The target was a thioredoxin-dependent peroxiredoxin from Verrucomicrobiota, and the sequence used may be one domain of it.

Target sequence: MIRPSLQDKPMRKALPVGSRVPAALLLDSEGKEIELGQSLASGKTLLYFYPRAHTPFCTREACNLRDHGGELDRRGIRVIGISGDPPKRLASFRLRHDLPFLLLSDRGGVAARAFGLPVFLGLVARASFLIEDGIIVWRDLHPRVDAHAQDLLRMLEARRRLPRLPAEEAREAGGEKLPDRSSGQWPTDGSSS

Starting binder, an 82-residue minibinder: MEEMMEEIYRRLMSLAELKKRASGNKRLAREYKRRVRRVLRVMRRYLREIRNSDMSPEERRERRDYILDLIEQLEAELEQED

Here is the predicted structure of the unmutated complex.
Amino acid sequence: MIRPSLQDKPMRKALPVGSRVPAALLLDSEGKEIELGQSLASGKTLLYFYPRAHTPFCTREACNLRDHGGELDRRGIRVIGISGDPPKRLASFRLRHDLPFLLLSDRGGVAARAFGLPVFLGLVARASFLIEDGIIVWRDLHPRVDAHAQDLLRMLEARRRLPRLPAEEAREAGGEKLPDRSSGQWPTDGSSS
Amino acid sequence: MEEMMEEIYRRLMSLAELKKRASGNKRLAREYKRRVRRVLRVMRRYLREIRNSDMSPEERRERRDYILDLIEQLEAELEQED
Repeated sequence: MIRPSLQDKPMRKALPVGSRVPAALLLDSEGKEIELGQSLASGKTLLYFYPRAHTPFCTREACNLRDHGGELDRRGIRVIGISGDPPKRLASFRLRHDLPFLLLSDRGGVAARAFGLPVFLGLVARASFLIEDGIIVWRDLHPRVDAHAQDLLRMLEARRRLPRLPAEEAREAGGEKLPDRSSGQWPTDGSSS
Repeated sequence: MEEMMEEIYRRLMSLAELKKRASGNKRLAREYKRRVRRVLRVMRRYLREIRNSDMSPEERRERRDYILDLIEQLEAELEQED
């Protein structure tokens, strides 16, 4: 068995590709209840977790995803962001940066923990999952905030060119972005993440 | 500088794991507090980088206030028993 590196230890329990999205009841930015498993049961969604709204890195990530919205829309991929922030902070984050996608409030980190992500001091780890019809088909446990959308789109283009391989192999052996020391990211290294 | 903030987040996530293991274990609880102190030093270094940056005064203040809030919360971890 290959052991993950010490730098990857916190992400070790993250749900693997092939997992069904867990149920979790969250609030949107207006305080309306959203059941996550039901919302993700059909269609394609990039579900991304980020530590805290209005911070510089989280703002750059959200704006990166916003700015590539047309390309994601053409592939039928919607974006949903999750953080531990209260609904009103998410509402102001959406308005301040003209974010066109849903932001969900995960107070207490229930959804983050169900996805196997660490939560500390109200912060959730940065990670993203591509979900198709309720199943995780790709994940990025160390997204590059300035290239988050582009990394997903690059994976999708590579998958389209390969003969019908499992999503894991189509994304370079696992349905995960391989760690290559992108700017602003930990090396996640050689773990199966 | 953004790399420092991401390093801080990763270290905080590692603390979360260690804190869970340290429950009921005095040796690990001491290790947890040692690591909290190390993360605080990284956070204070990040404050210095913010001060010395070429960001606008408003952006510097927002980043400073954010990290100071995290420092306060993390310092409270040193005051907890066990």

Every structure and every binding outcome described here was computed, and none was measured.

The variant E2R + E6A was compared with the starting design, which served as the baseline. It ranked lower. Both edits sat on the binder's helix 1, where E2 and E6 each packed against target F57 while forming salt bridges, E2 with target R60 and E6 with target R126. The variant had no reliable modelled placement, so its new contacts could not be read. The likely cost was electrostatic: R2 put a positive charge where target R60 already had one, and A6 had no charge to offer target R126. The two edits were not separated, and the baseline stayed as it was.

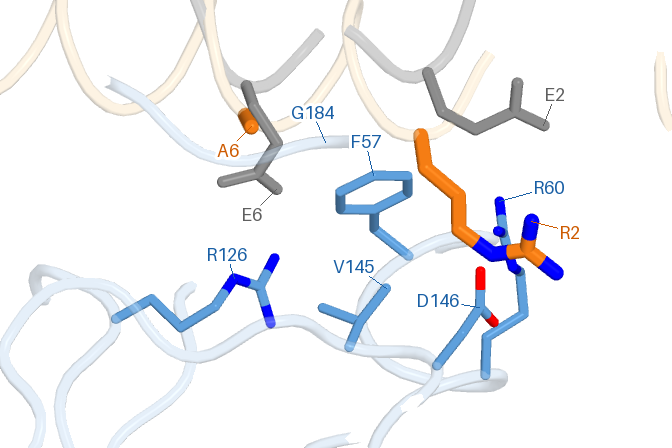
Binder edits E2R and E6A, laid onto the earlier design's pose, with the old side chains in gray, the new ones in orange and target residues including F57, R60 and R126 in blue. The close-ups each come from a single predicted structure, whose polar contacts are dashed; only those that persist from model to model count as bonds in the text.

Next came Y9F + S14D, also on helix 1. This variant ranked higher than the baseline and replaced it. Y9 had packed on target P51 and L123; F9 kept both contacts and added target T55. S14 had only grazed target P10, and D14 did little more, lying lightly against target L6 and P10. Losing the tyrosine hydroxyl may have suited this largely nonpolar patch, but the edits were made together, so the gain could not be assigned to either one.

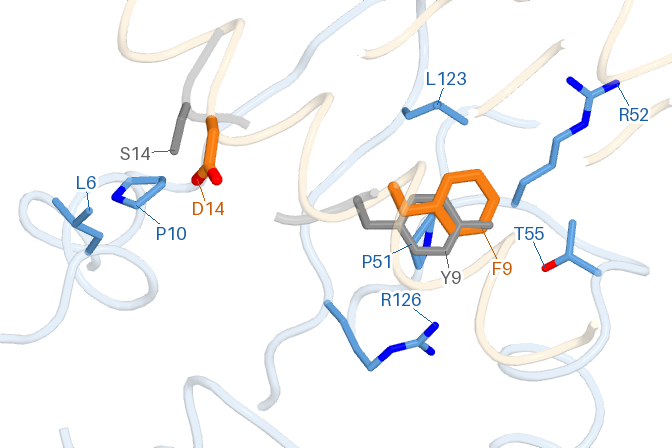
Binder edits Y9F and S14D beside target residues including P10, P51, T55 and L123.

With F9 and D14 in place, L70F was tried on helix 3. The variant ranked far lower, and the baseline was kept. L70 had packed on target L123, a contact between two aliphatic side chains. With F70 the model no longer settled on a trustworthy pose, so nothing firm could be said about what the new ring touched. Phenylalanine is bulkier than leucine, and a lack of room for it is a plausible cause.

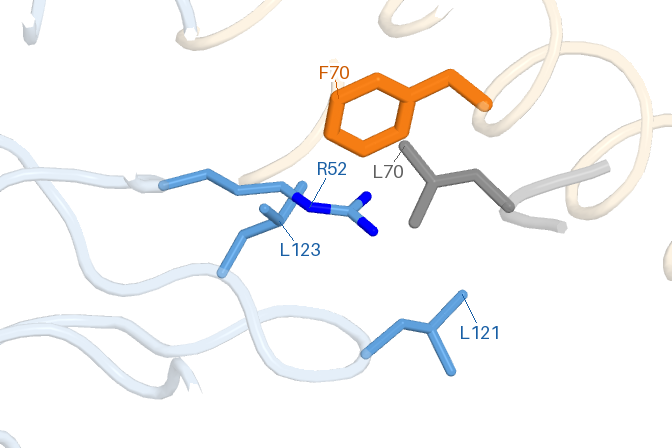
Binder edit L70F near target R52, L121 and L123.

The edit R63Y changed another helix 3 position. It too ranked far below the baseline, which did not change. In the baseline, R63 packed on target P56. The variant's placement was too uncertain to show whether Y63 could replace that contact. Tyrosine swaps a long, charged side chain for an aromatic ring with a hydroxyl, but the available contacts did not show why the predicted penalty was so large.

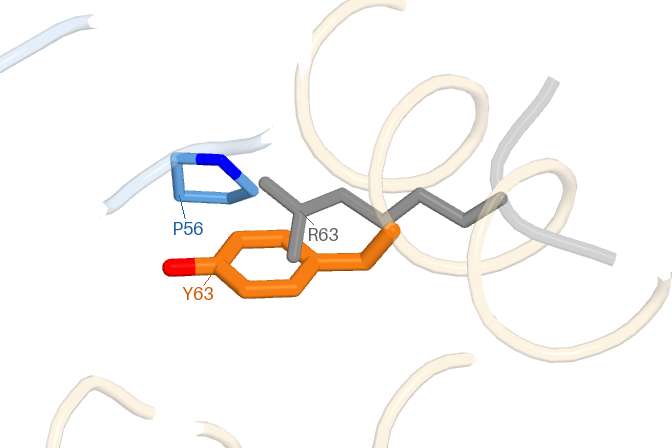
Binder edit R63Y close to target P56.

L12T + L70M touched two helices at once, and the variant ranked lower; neither edit was carried forward. L12, on helix 1, had packed on target F120, while L70, on helix 3, had packed on target L123. The modelled pose was again unreliable, leaving the replacement contacts unknown. Threonine is smaller and more polar than leucine, so T12 probably offered target F120 a poorer hydrophobic partner. How much M70 contributed was left open.

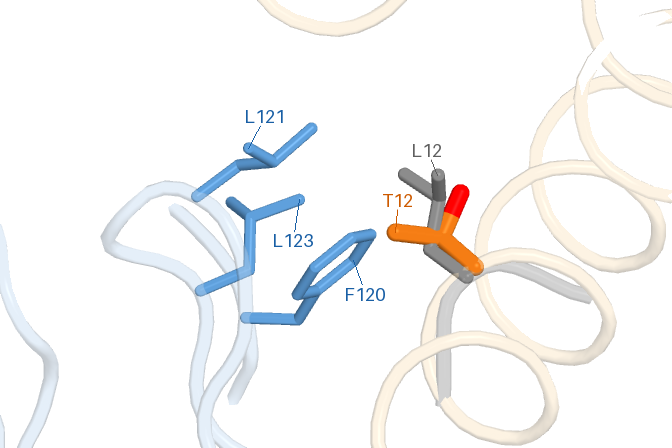
Binder edit L12T, laid onto the earlier design's pose, near target F120, L121 and L123.

At position 2, E2Y was tried against the same baseline, and the modelled interaction got weaker. The baseline's E2 packed on target P56 and F57 and held a salt bridge with target R60. Y2 still packed on target F57, and it packed on and hydrogen-bonded to target R60, but it lost target P56 and the whole pose shifted. A neutral hydroxyl was probably a weaker partner for the arginine than a carboxylate. The baseline kept E2.

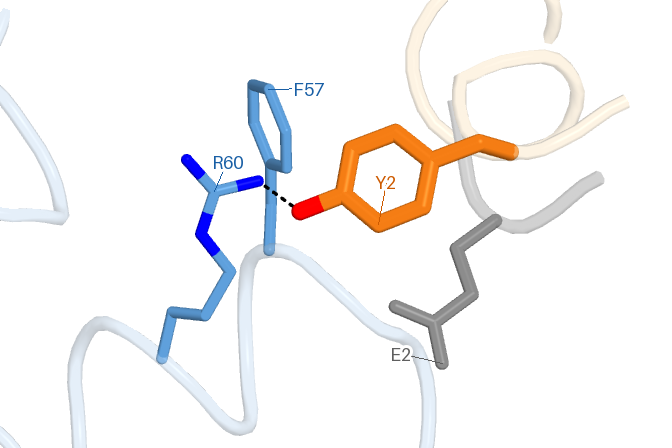
Binder edit E2Y, with the old binder laid onto the new pose, near target F57 and R60.

Q73M, on helix 3, ranked lower, so Q73 stayed. Both side chains packed on target L121, which meant that the more hydrophobic methionine gained no new partner. Nearby, binder L74 lost its own contact with target L121. Exchanging a polar amide for a nonpolar side chain may have been the cost, although the contact at position 73 itself looked unchanged.

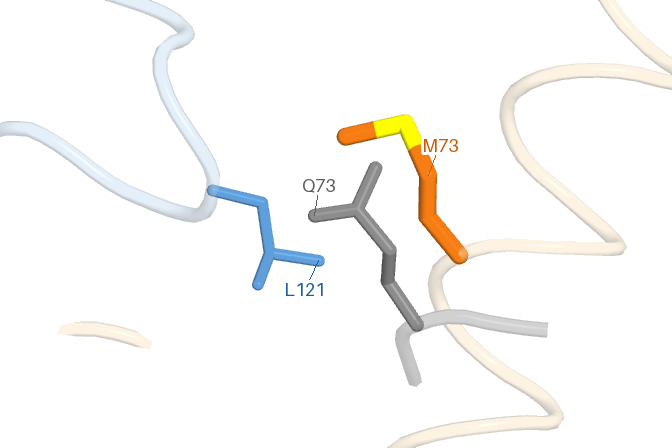
Binder edit Q73M beside target L121.

The variant E2D kept the acid at position 2 but shortened it by one methylene group. It ranked far higher and became the new baseline. D2 still packed on target P56 and F57, yet the salt bridge that E2 had made with target R60 was absent from this model. Elsewhere, binder M5 gained a contact with target T55, and L74 lost target L121. These changes did not account for so large a predicted gain; all that can be said is that the shorter acid kept a negative charge in the neighborhood of target R60.

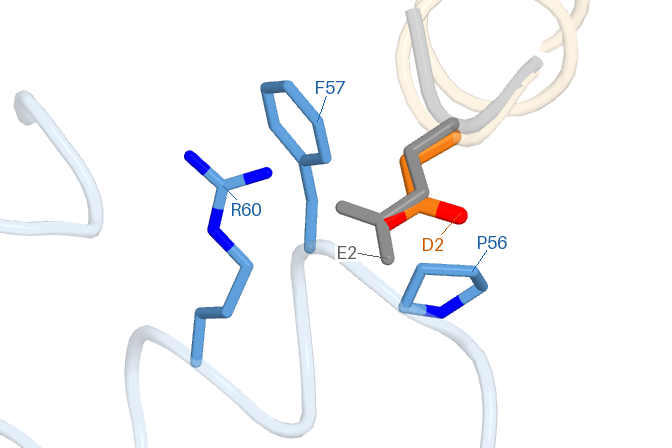
Binder edit E2D near target P56, F57 and R60.

From that baseline, Y66L was made on helix 3. It ranked higher and was carried forward. Y66 had packed on target R52, and L66 did the same without the aromatic ring or the hydroxyl. Two neighboring binder residues gained contacts: E62 formed a salt bridge with target R96, and L70 packed on target L123. A smaller side chain at position 66 may have let the helix sit better, though that is an inference from the neighbors' gains.

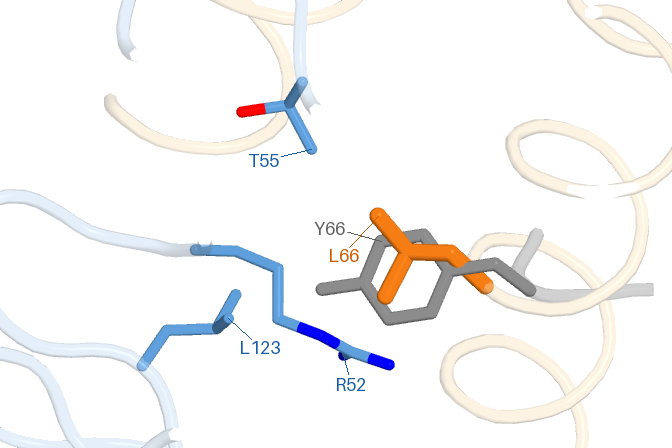
Binder edit Y66L with target R52, T55 and L123.

M5L + E62D paired a helix 1 edit with a helix 3 edit. The variant ranked lower than the baseline, so M5 and E62 were retained. M5 had packed on target T55 and P56, whereas L5 reached only T55. At position 62, the aspartate preserved the glutamate's salt bridge with target R96. The missing P56 contact was the visible loss, and leucine's shorter reach may explain it, but this pair alone could not show which edit did the harm.

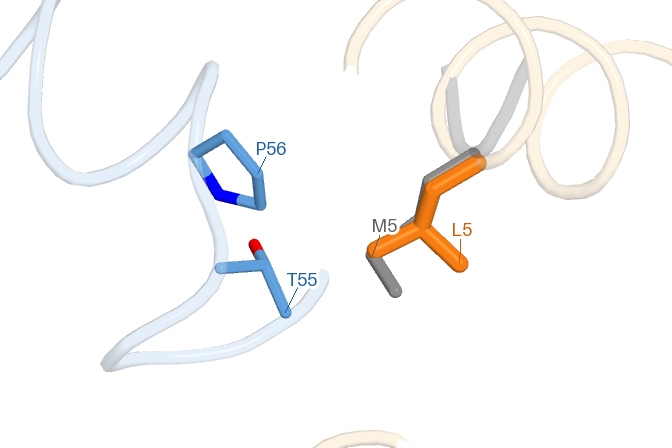
Binder edit M5L next to target T55 and P56.

E31K + Q73M ranked far lower, and the baseline stood. Position 31, on helix 2, had no steady contact with the target either as glutamate or as lysine. M73 packed on target L121, just as Q73 had. The interface contacts therefore gave no explanation for the size of the drop. Q73M alone had already ranked lower on an earlier baseline, so it may have contributed here, while the effect of reversing the charge at position 31 remained unresolved.

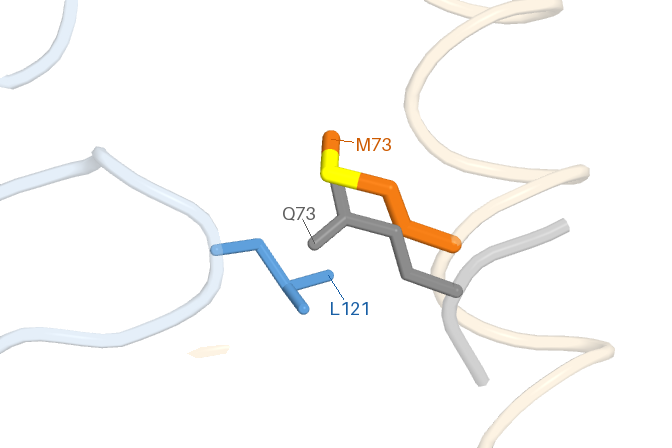
Binder edit Q73M beside target L121.

L74A removed most of a hydrophobic side chain from helix 3. The variant ranked level with the baseline, which was left in place. L74 had packed on target F120 and L121; A74 only brushed L121. At the same time, binder M13 and Y32 both gained contacts with target F120. Those new hydrophobic and aromatic contacts may have compensated for the lost leucine, which would fit the unchanged prediction.

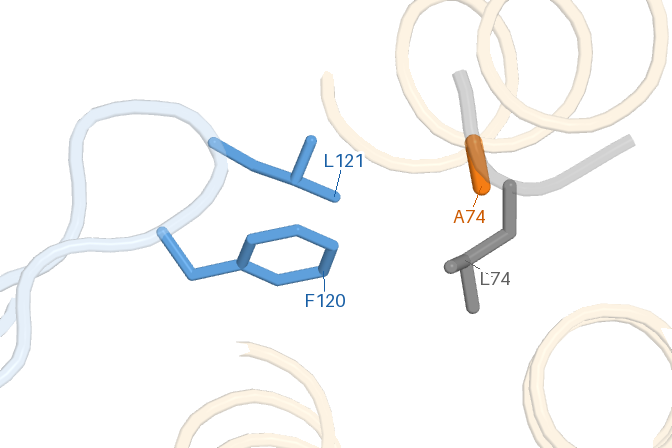
Binder edit L74A near target F120 and L121.

Q73F put an aromatic ring on helix 3 in place of the glutamine. It ranked far lower and was not kept. F73 packed on target L121, the same residue that Q73 had touched, so the contact list showed no lost partner. As with methionine at this position, added hydrophobic character did not help, and giving up the polar amide was a possible cost. The contacts did not reveal why phenylalanine was predicted to do so badly.

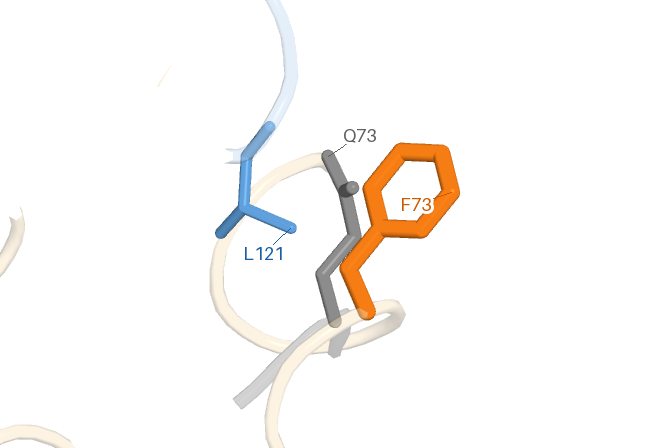
Binder edit Q73F beside target L121.

D2K reversed the charge near the start of helix 1, and the modelled interaction became far weaker. The baseline therefore kept D2, which packed on target P56 and F57. K2 made no steady target contact. The pose shifted as well: binder M5 lost target T55, while binder E58 came to pack on target R96. A positive side chain was poorly suited to the neighborhood of target R60, and like-charge repulsion probably contributed to the loss.

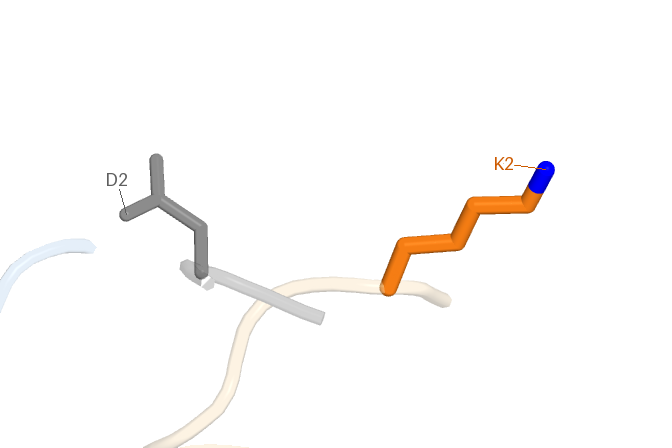
Binder edit D2K, with the old binder laid onto the new pose and no target residue near enough to be drawn.

A16G + R63H combined a smaller residue on helix 1 with a new side chain on helix 3. It ranked higher and became the baseline. A16 had packed on target F120, and G16 barely reached it. H63 kept the contact that R63 had made with target P56, and its side chain also hydrogen-bonded to the backbone of target H54. Binder E17 gained target P118. The added hydrogen bond was a plausible source of the gain, but the edits were not tested apart, so the glycine's share was unknown.

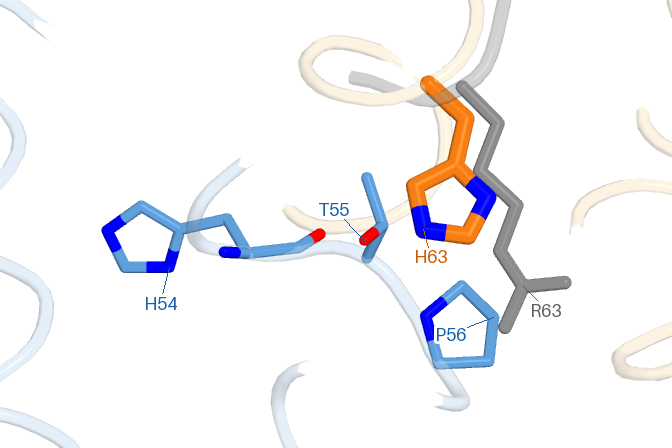
Binder edit R63H near target H54, T55 and P56.

On this baseline, E62D was tested by itself. The outcome was a tie, and E62 was retained. Both acids packed on target H54 and formed a salt bridge with target R96. Binder E58 gained a contact with target R96, while binder E17 lost target P118. Retaining the negative charge probably explained why so little changed. The result also shifted suspicion toward M5L in the earlier pair, though only tentatively, since the baseline had changed in between.

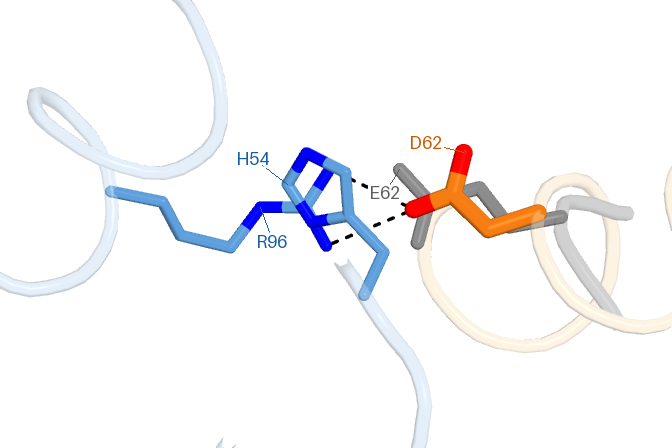
Binder edit E62D with target H54 and R96.

M13V trimmed a hydrophobic side chain on helix 1. Its rank was about the same as the baseline's, so M13 remained. M13 had packed on target P118, L123, V124 and A125; the smaller V13 kept only P118 and A125. Other contacts moved as well: binder F9 gained target R52, L12 gained target L123, and L74 lost target L121. The gains at F9 and L12 may have offset what the valine gave up.

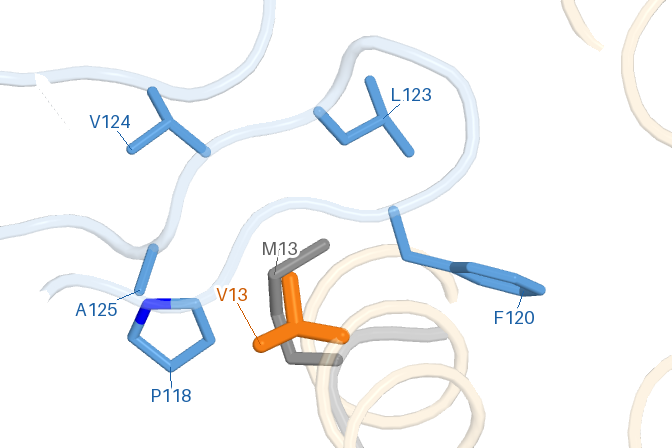
Binder edit M13V among target P118, F120, L123, V124 and A125.

The overall best was the baseline carrying E2D, Y9F, S14D, A16G, R63H and Y66L, and it was predicted to rank far above the starting design.

Final binder: MDEMMEEIFRRLMDLGELKKRASGNKRLAREYKRRVRRVLRVMRRYLREIRNSDMSPEERREHRDLILDLIEQLEAELEQED

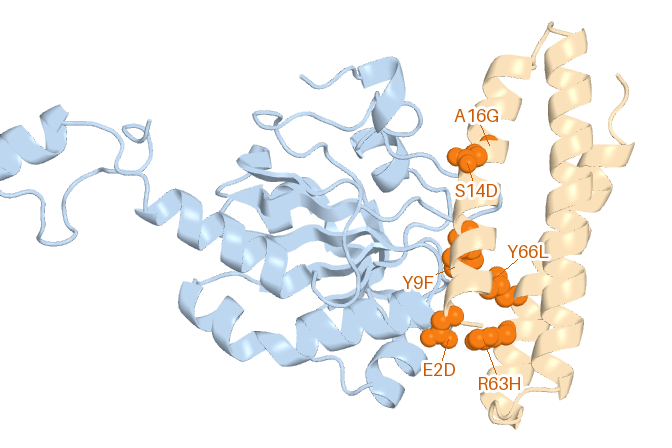
The whole final complex, with the target in pale blue, the binder in pale orange and the side chains that differ from the start as orange spheres.

The predictions favored a binder that presents two helices, with acids facing the target's arginines and nonpolar side chains covering its hydrophobic loops. At position 2, a short acid was best: aspartate outranked glutamate, while tyrosine and lysine each fell below the baseline they were tested on, as did arginine when paired with E6A. In the final model D2 packed on target P56 and F57 and formed a salt bridge with target R60. E6 paired with target R126 and E62 with target R96. Position 62 tolerated either acid, but E6 was only tested alongside another edit.

The hydrophobic contacts centered on binder F9, L12, M13, L70 and L74, which met target P51, P118, F120, L121 and L123 among others. Position 70 appeared to need leucine, since phenylalanine was strongly disfavored; the doubt over methionine remains because it came with L12T. M13V and L74A were tolerated, so those two sites seemed more forgiving. M5 was worth keeping for its contacts with target T55 and P56, although the case against leucine there rests on a paired edit.

On helix 3, leucine was preferred to tyrosine at position 66, beside target R52. Histidine looked promising at position 63, where it could hydrogen-bond to the backbone of target H54, but its gain was shared with A16G; tyrosine there was strongly disfavored. Position 73 favored glutamine against target L121, and neither methionine nor phenylalanine improved on it. The main things to avoid were positive charge at position 2, a large aromatic at position 70, and the assumption that a more hydrophobic side chain must help wherever it touches a hydrophobic target residue.